Notes on a nanobody against the DUF6898 domain: reading an interface one mutation at a time

The most distinctive feature of this site is a glutamate on a loop near the start of the target's chain, an acidic side chain beside a largely greasy strand. The target is the DUF6898 domain-containing protein from a Rhodospirillaceae bacterium, and the binder is a nanobody. Every structure and every verdict below is computed from a structure prediction model's own view of the interface; nothing has been measured.

Target sequence: MAGDEVQLEEVLFEFIPNGRFVKVIAVDPISRVEIAMVGDRAASIDTLERLAIQKLKYVIAKKRDMRRAGTDNLF
Starting nanobody sequence: QVQLVESGGGLVQAEGSLRLSCLVSGDISGIYTLGWYRQAPGKQREFVARINSADYTKYADSVRGRFTISKDNSKKTLYLQMGSLQPEDTAVYYCRLRTFGAYWGQGTQVTVSS

This is the structural model for those sequences.
């Protein structure tokens, strides 16, 4: 549903090359959720950022859904 | 504590050029985004351009091809080179830093006369 999609405004990125690969770190400064992914060093920066944002949105949505379902509500 | 100070605004004729500067005081090492926003009288503040710590840039469609954002890490300064200026570019231009916090400068006035 459109109202359940995570919306991000500003995302902070870090790129750490390692051989043929690059570690991409993406941070949402509002929720403070951080993810990492490994990408192809030859991929464009736009592609790497898009993929990292997709993963970041997924993780944020999953954390939100766990709170709504009461998964963190053991006390 | 981080402070942002814009300079370089002024009055310029249409089709002219202007270079804005934003001096960043404080430690901004690590992951961040620096950007320019503008606000014309009676309008909402709008995005102009941004550059992140890895030098990736983005521009608003209205300025693409005319404005260039850059930074000089040694001088802790963000720049906006504005070319082909038009009266609709008249606004107060603001520098913004995003880390886990968000910081704004006080703004610098750009006025483009026809």
């Amino acid at each position: 549903m459109a109202g359940d999609e995570v919306q991000l405004e500003e995302v902070l990125f870090e790129f750490i090359p390692n051989g043929r690969f690059v570690k991409v770190i993406a941070v949402d400064p509002i929720s403070r959720v951080e993810i990492a992914m490994v990408g192809d060093r030859a991929a464009s920066i736009d592609t790497l950022e898009r993929l990292a944002i997709q993963k970041l949105k997924y993780v944020i949505a999953k954390k939100r859904d766990m709170r709504r379902a009461g998964t963190d509500n053991l006390f | 504590q981080v402070q942002l100070v814009e300079s370089g605004g002024g009055l310029v004729q249409a089709e002219g050029s202007l270079r804005l500067s934003c001096l960043v005081s404080g430690d901004i090492s690590g992951i961040y985004t620096l950007g320019w926003y503008r606000q014309a009288p009676g309008k909402q503040r709008e995005f102009v351009a941004r550059i992140n710590s890895a030098d990736y840039t983005k521009y608003a469609d209205s300025v693409r091809g005319r404005f260039t954002i850059s930074k000089d890490n040694s001088k802790k300064t963000l720049y906006l080179q504005m070319g082909s200026l038009q009266p609709e570019d008249t606004a107060v231009y603001y520098c913004r830093l995003r880390t886990f916090g968000a910081y704004w400068g006080q703004g610098t006035q750009v006025t483009v006369s026809s």

Numbering runs sequentially along each chain as shown. The glutamate is the target's E10. In the starting model, two CDR3 arginines of the binder, R96 and R98, form salt bridges with it, and R98 also rests on the target's L12 and P29. The binder's I31, in CDR1, covers the target's L12, F13 and E14. Its Y56, in CDR2, sits against the target's I45, and its F100, in CDR3, lies on the target's V27, P29 and R32. Each variant below is compared with the parent sequence, meaning the best design so far, and replaces it only if the prediction improves.

1. The first variant combines S53A in CDR2 with R98H and F100L in CDR3. It is disfavored by the calculation, and the parent sequence stays. In the parent, S53 only grazes the target's F13, while R98 and F100 make the broad contacts described above. In the variant, the model finds no reliable placement for any of the three new side chains. A likely factor is that histidine carries less positive charge than arginine opposite E10, but the three mutations can't be separated.

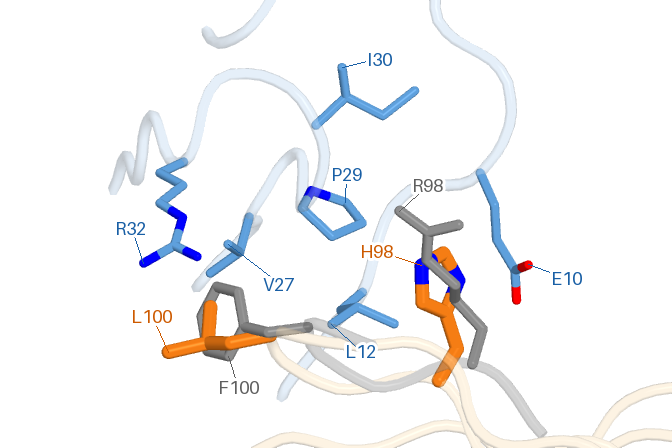
Close-up of R98H and F100L, with the old side chains in gray, the new ones in orange and the target's residues, including E10, L12, P29 and R32, in blue. Here and below, any dashes link polar atoms that lie close in one sampled model; the text goes by what most predictions agree on, which may be fewer bonds.

2. The next variant carries I31P in CDR1 with T99S and F100I in CDR3. It is predicted to be harmful, so the parent sequence is unchanged. I31 and F100 both cover greasy parts of the target, and T99 lightly meets the target's L12 and P29. None of the replacements is placed with confidence. Isoleucine at 100 is still hydrophobic but lacks the flat aromatic ring, which may matter; the variant can't say which mutation does the damage.

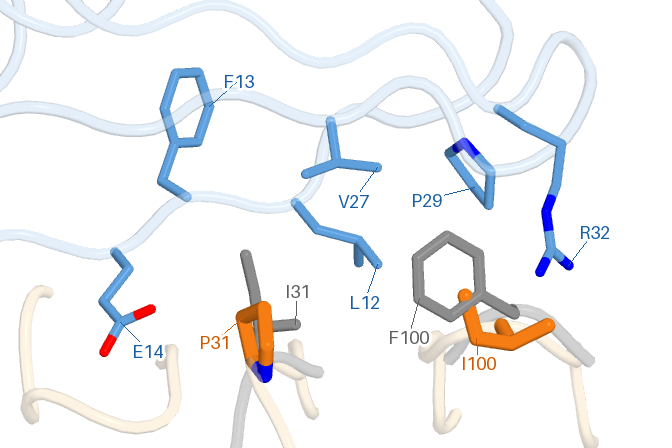
Close-up of I31P and F100I, with the target's L12, F13, E14, V27, P29 and R32.

3. Here I31P is made alone. The calculation disfavors it, and I31 is kept. This isolates one mutation from the previous variant: in this parent sequence, proline at 31 is expected to hurt by itself. Isoleucine lies across the target's L12, F13 and E14, whereas the proline has no trustworthy position. Proline is smaller and more rigid, so it probably covers this surface less well in the present loop.

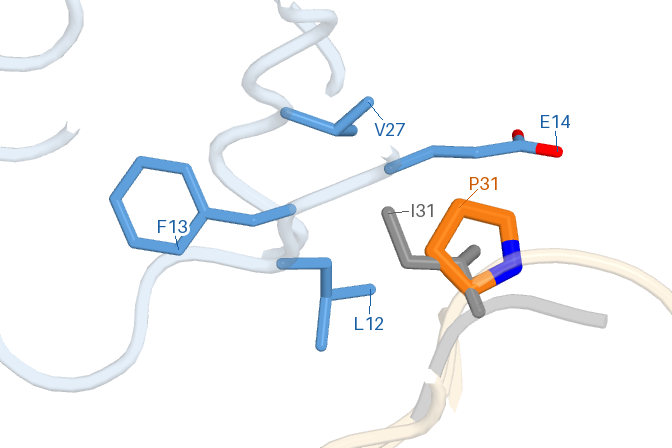
Close-up of I31P, with the target's L12, F13, E14 and V27.

4. R96Q changes one of the two CDR3 arginines. It is expected to hurt, and the parent sequence keeps R96. That arginine packs against the target's E10 and pairs with its negative charge. Glutamine is polar but uncharged, so it can't form a salt bridge, and the model doesn't place it reliably. As a single mutation, this is fairly clean evidence that the charge at 96 matters to the prediction.

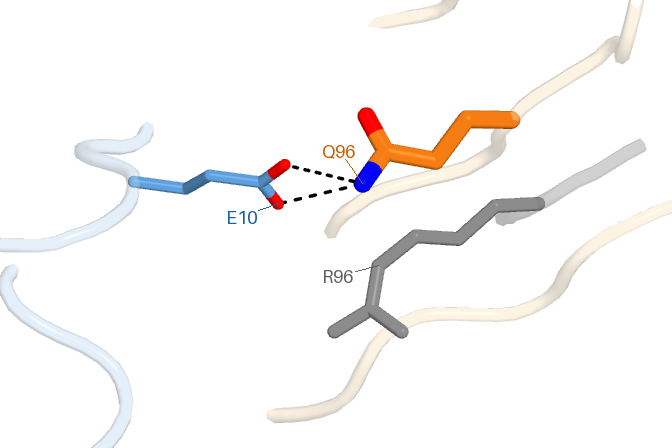
Close-up of R96Q, with the target's E10.

5. This variant joins S53F and A54F in CDR2 with T99R in CDR3. It is predicted to be harmful, and none of it is carried forward. All three original residues are small and touch the target only lightly: S53 at F13, A54 at F15, T99 at L12 and P29. The new ones are all much larger, and none settles into a dependable pose. Crowding is a reasonable suspicion, though the three effects remain tangled.

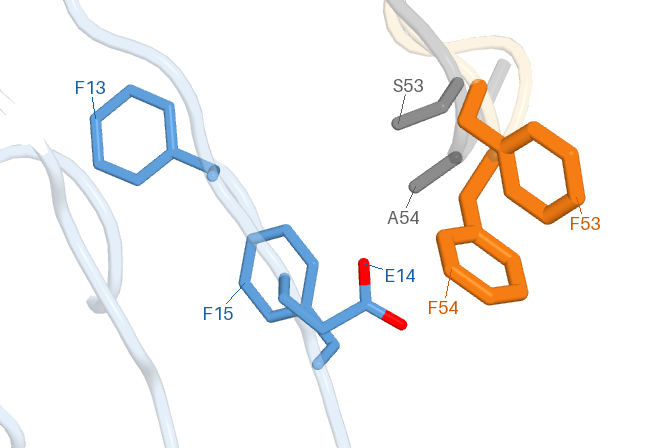
Close-up of S53F and A54F, laid onto the earlier design's pose, with the target's F13, E14 and F15.

6. I31V in CDR1, S53A in CDR2 and F100Y in CDR3 come together. The calculation disfavors the variant, and the parent sequence stands. These look like gentle swaps: valine is a slightly shorter isoleucine, and tyrosine is a phenylalanine with a hydroxyl. Even so, the model loses its confident placement at all three positions. The contacts don't show which mutation is responsible, so the result is best read as a warning that conservative changes aren't automatically safe.

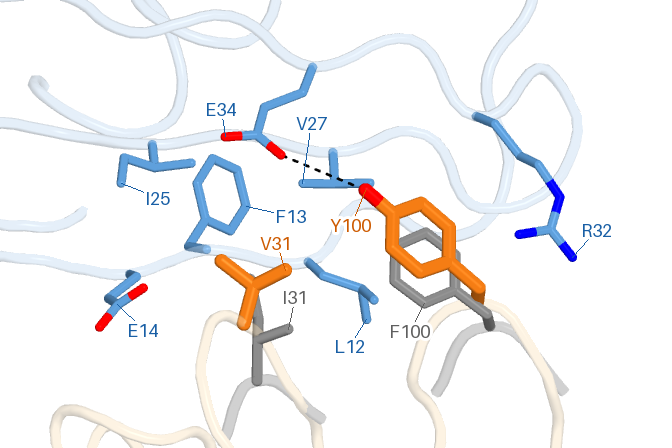
Close-up of I31V and F100Y, with target residues including L12, F13, E14, V27 and R32.

7. S53K is a single mutation in CDR2. It is favored by the calculation, and K53 enters the parent sequence. The serine brushes the target's F13; the lysine instead lies lightly beside the target's E14. Elsewhere, I31 now also reaches the target's V27, and the binder's K58 forms a salt bridge with the target's E49. Placing a positive charge near an acidic residue is a plausible reason for the gain, although the direct contact is slight.

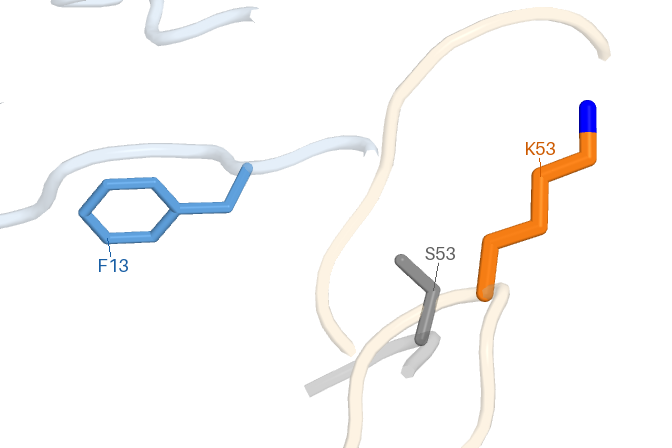
Close-up of S53K, with the target's F13.

8. A54S changes the neighboring CDR2 residue. It is predicted to be helpful, and S54 joins K53 in the parent sequence. The alanine has no steady contact with the target. The serine hydrogen-bonds to the target's E14 through its side chain, and its backbone makes a hydrogen bond to E14 as well. The added hydroxyl probably helps by giving a small side chain something polar to offer an acidic neighbor.

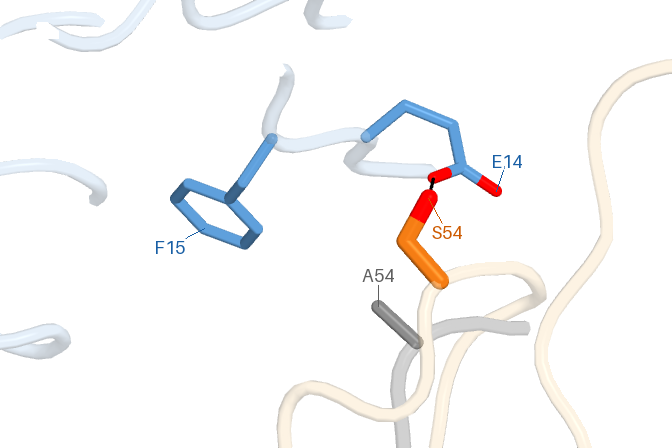
Close-up of A54S, with the target's E14 and F15.

9. Y32L falls in CDR1, next to I31. It is expected to hurt, so Y32 remains. The tyrosine lightly touches the target's L12 and E14; the leucine keeps only the light touch on E14. Leucine is smaller and has no aromatic ring, which may account for the lost contact with L12. Since both side chains sit at the margin of the interface, the contacts offer only a partial explanation.

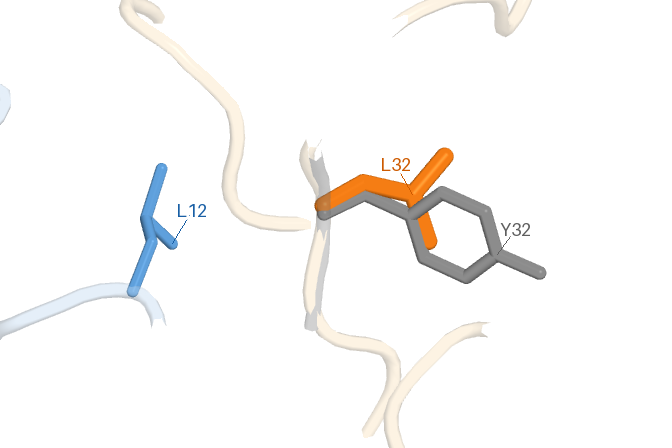
Close-up of Y32L, with the target's L12.

10. K53Y revisits the CDR2 position that now holds lysine. It is predicted to be strongly harmful, and K53 is retained. In the current parent sequence, the backbone at K53 hydrogen-bonds to the target's E14. The tyrosine loses that bond but lies more fully against E14. More surface contact therefore doesn't rescue the variant, and the likeliest cost is the lysine's positive charge beside an acidic residue.

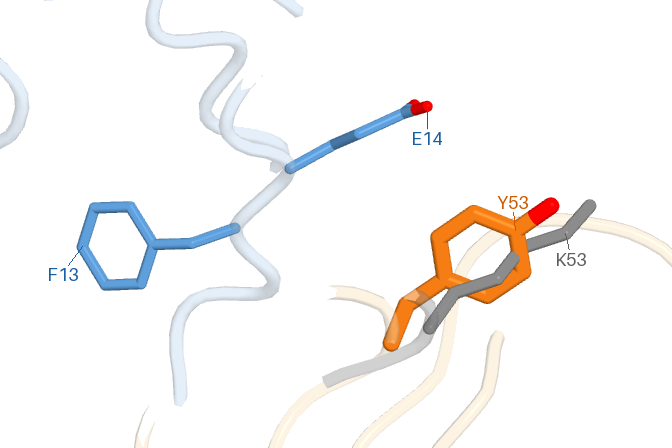
Close-up of K53Y, with the target's F13 and E14.

11. T57E lies further along CDR2. The calculation treats it as harmless, with no meaningful change, and the parent sequence keeps T57. Threonine and glutamate each make only a faint contact with the target's I45. The position seems to sit at the edge of the modelled interface, where even a new negative charge has little to act on.

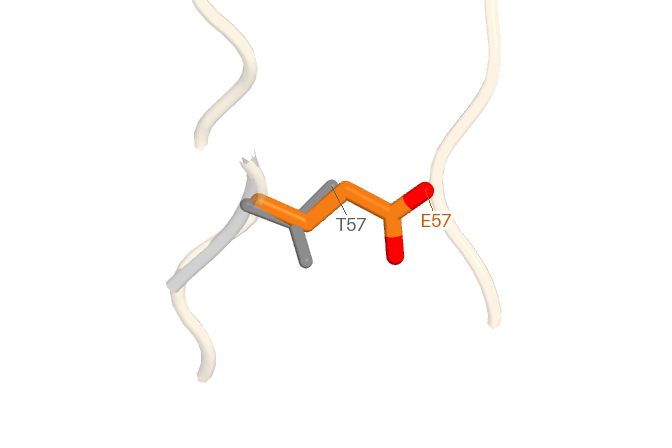
Close-up of T57E, where no target residue is close enough to be drawn.

12. I31F enlarges the CDR1 residue at the greasy strand. It is disfavored by the calculation, and I31 stays. The isoleucine covers the target's L12, F13, E14 and V27. The phenylalanine still covers L12, E14 and V27 and picks up I25, but it gives up F13. The trade looks nearly even on contacts alone; the larger ring may simply fit less comfortably here.

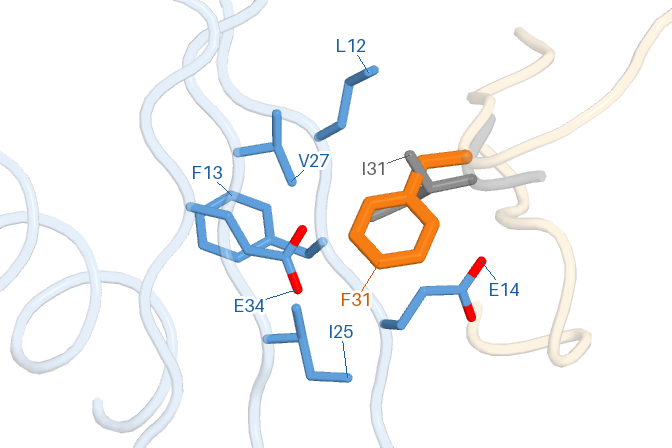
Close-up of I31F, with target residues including L12, F13, E14, I25 and V27.

13. I31E and T33V in CDR1 are combined with S54I in CDR2. The variant is predicted to be strongly harmful, and the parent sequence is unchanged. It replaces the greasy I31, the lightly touching T33 and the hydrogen-bonding S54, and none of the new residues is placed with confidence. A glutamate at 31 would put a negative charge near the target's own E14, a probable penalty, but the other two mutations may contribute.

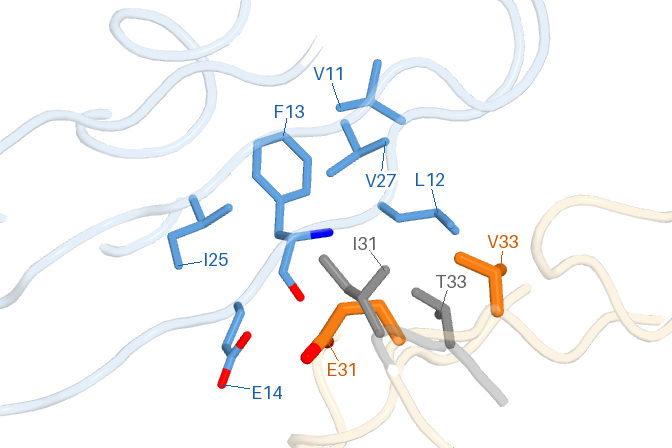
Close-up of I31E and T33V, with target residues including V11, L12, F13, E14 and V27.

14. T33N is made alone in CDR1. It is expected to help, and N33 is carried forward with K53 and S54. The threonine only brushes the target's L12 and F13. The asparagine packs on L12, and its side chain hydrogen-bonds to the target's E10 and to the backbone of V11 and F13. R98 loses its salt bridge with E10, yet the prediction still improves. Asparagine's polar amide, able to serve several polar partners, is the likely reason.

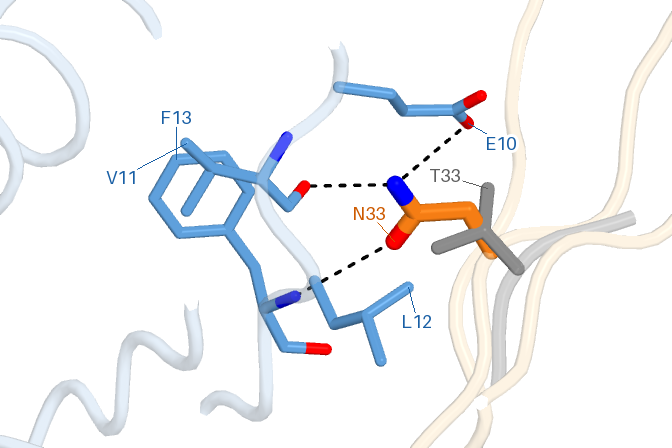
Close-up of T33N, with the target's E10, V11, L12 and F13.

15. I31K in CDR1, Y56I in CDR2 and F100G in CDR3 are tested together. The calculation strongly disfavors them, and all three are dropped. K31 does gain a salt bridge with the target's E14, but I56 no longer touches P17, and G100 barely meets P29 where F100 had covered V27, P29 and R32. Lost side-chain bulk at 100 is a plausible cause. One new salt bridge evidently doesn't offset the whole set.

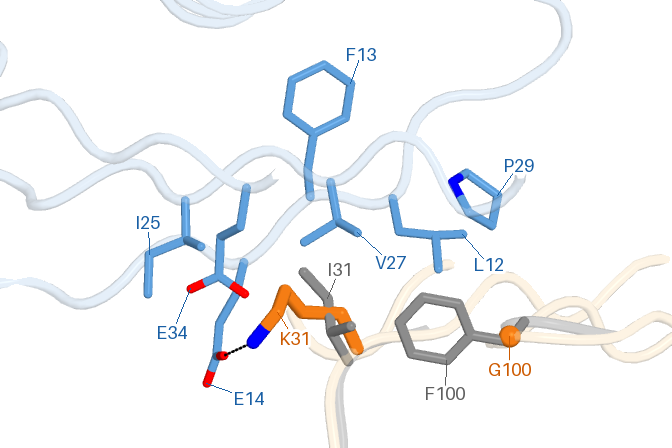
Close-up of I31K and F100G, with target residues including L12, E14, I25, V27 and P29.

16. A102L is a CDR3 mutation. It is predicted to be harmless, leaving the outlook about the same, and A102 is kept. Neither side chain has a steady contact with the target. Around it, contacts shuffle: K53 and S54 pack more closely on the target's E14 and F15, and R98 regains its salt bridge with E10, while N33 loses its bonds to the target's backbone and R50 its salt bridge with E49. These gains and losses may roughly cancel.

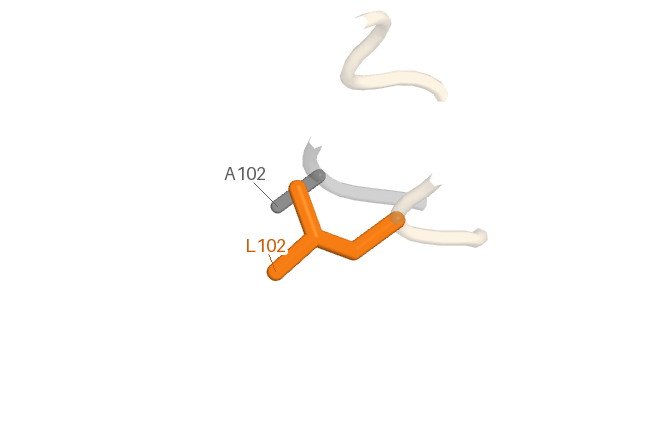
Close-up of A102L, where no target residue is close enough to be drawn.

17. N52L in CDR2 appears with F100R and A102T in CDR3. The variant is expected to hurt badly, and the parent sequence stands. L52 actually gains contact, reaching the target's F13 as well as F15. R100, however, gives up V27 and P29 and lies against the target's R32, a residue of like charge. That repulsion is a reasonable suspect, though the mutations aren't tested separately.

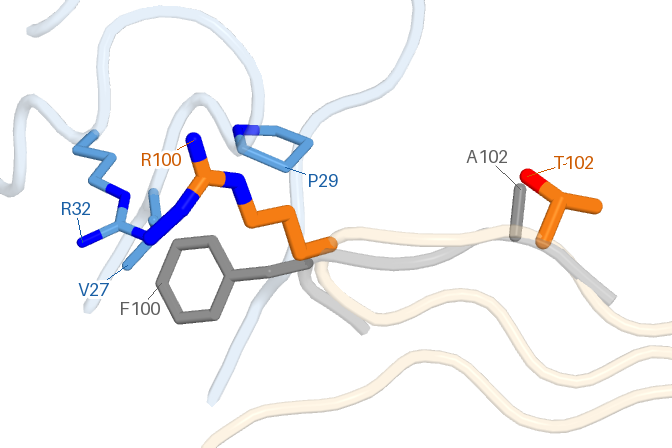
Close-up of F100R and A102T, with the target's V27, P29 and R32.

18. I31P in CDR1, Y56H in CDR2 and T99I in CDR3 are made together. The calculation favors the variant, and all three mutations are carried forward. P31 now covers the target's L12, F13, E14, I25 and V27; H56 keeps F15 and I45 but leaves P17; I99 touches L12 and P29 as lightly as T99 did. K53 gains a salt bridge with E14, while N33 loses its bonds to the target's backbone. Proline at 31 was predicted to be harmful on its own in the starting design, so its effect appears to depend on the surrounding sequence. Which of the three mutations brings the gain is unknown.

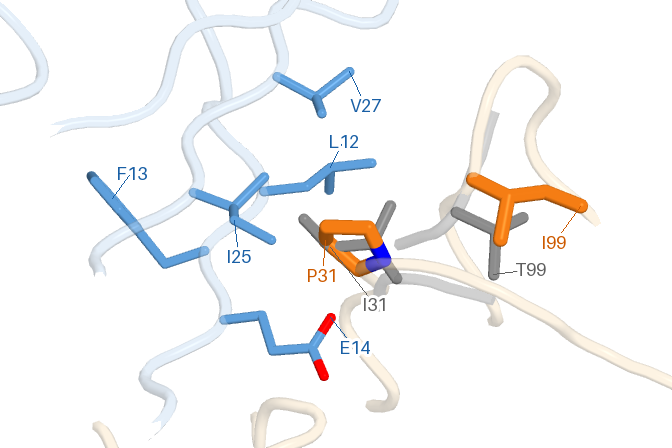
Close-up of I31P and T99I, with the target's L12, F13, E14, I25 and V27.

This variant is the overall best, and it is predicted to be far better than the starting design. It differs from the start by I31P, T33N, S53K, A54S, Y56H and T99I.

Final nanobody sequence: QVQLVESGGGLVQAEGSLRLSCLVSGDISGPYNLGWYRQAPGKQREFVARINKSDHTKYADSVRGRFTISKDNSKKTLYLQMGSLQPEDTAVYYCRLRIFGAYWGQGTQVTVSS

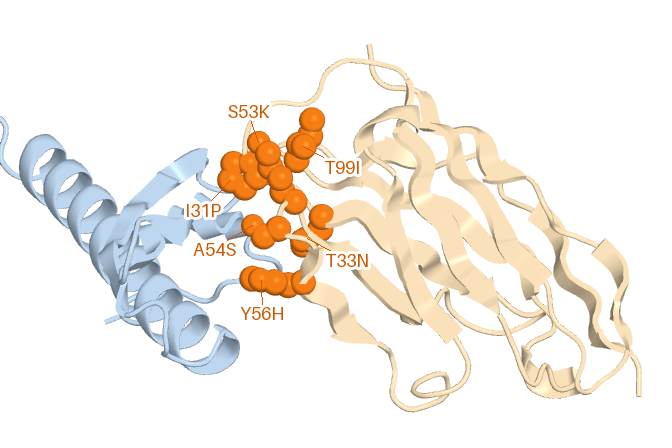
The whole final complex, with the target in pale blue, the binder in pale orange and the side chains that differ from the start as orange spheres.

What does this target want from a binder? At its E10, the predictions favor positive charge and polar partners. R96 is the clearest case, because removing its charge alone is expected to hurt, and N33 adds a hydrogen bond to the same glutamate. R98 packs nearby, but its salt bridge comes and goes without deciding the outcome, and its only replacement, histidine, was tested alongside other mutations.

At the target's E14, the predictions favor lysine at 53 and a small polar residue, serine, at 54. Both gains come from single mutations. Tyrosine at 53 is strongly disfavored even though it makes contact, and the bulky hydrophobic residues tried at 54 appear only in losing combinations.

Along the greasy strand, position 31 needs a side chain that covers L12 and its neighbors without too much bulk. Isoleucine serves well in the earlier designs and proline in the final one; phenylalanine is disfavored by itself, and the charged residues occur only in poor combinations. Keeping the aromatic F100 is the cautious choice, since every replacement tried there belongs to a losing variant, though never alone. Histidine at 56 is compatible with the best design, but its own contribution is unproven. Y32 is worth keeping, while 57 and 102 look tolerant of the single changes tried.

The things to avoid, then, are losing positive charge near the two glutamates, placing an arginine beside the target's R32, and judging a mutation by contact alone. It also pays to retest a rejected mutation once its surroundings have changed. All of this is what the predictions favor; whether any of these designs binds remains unknown.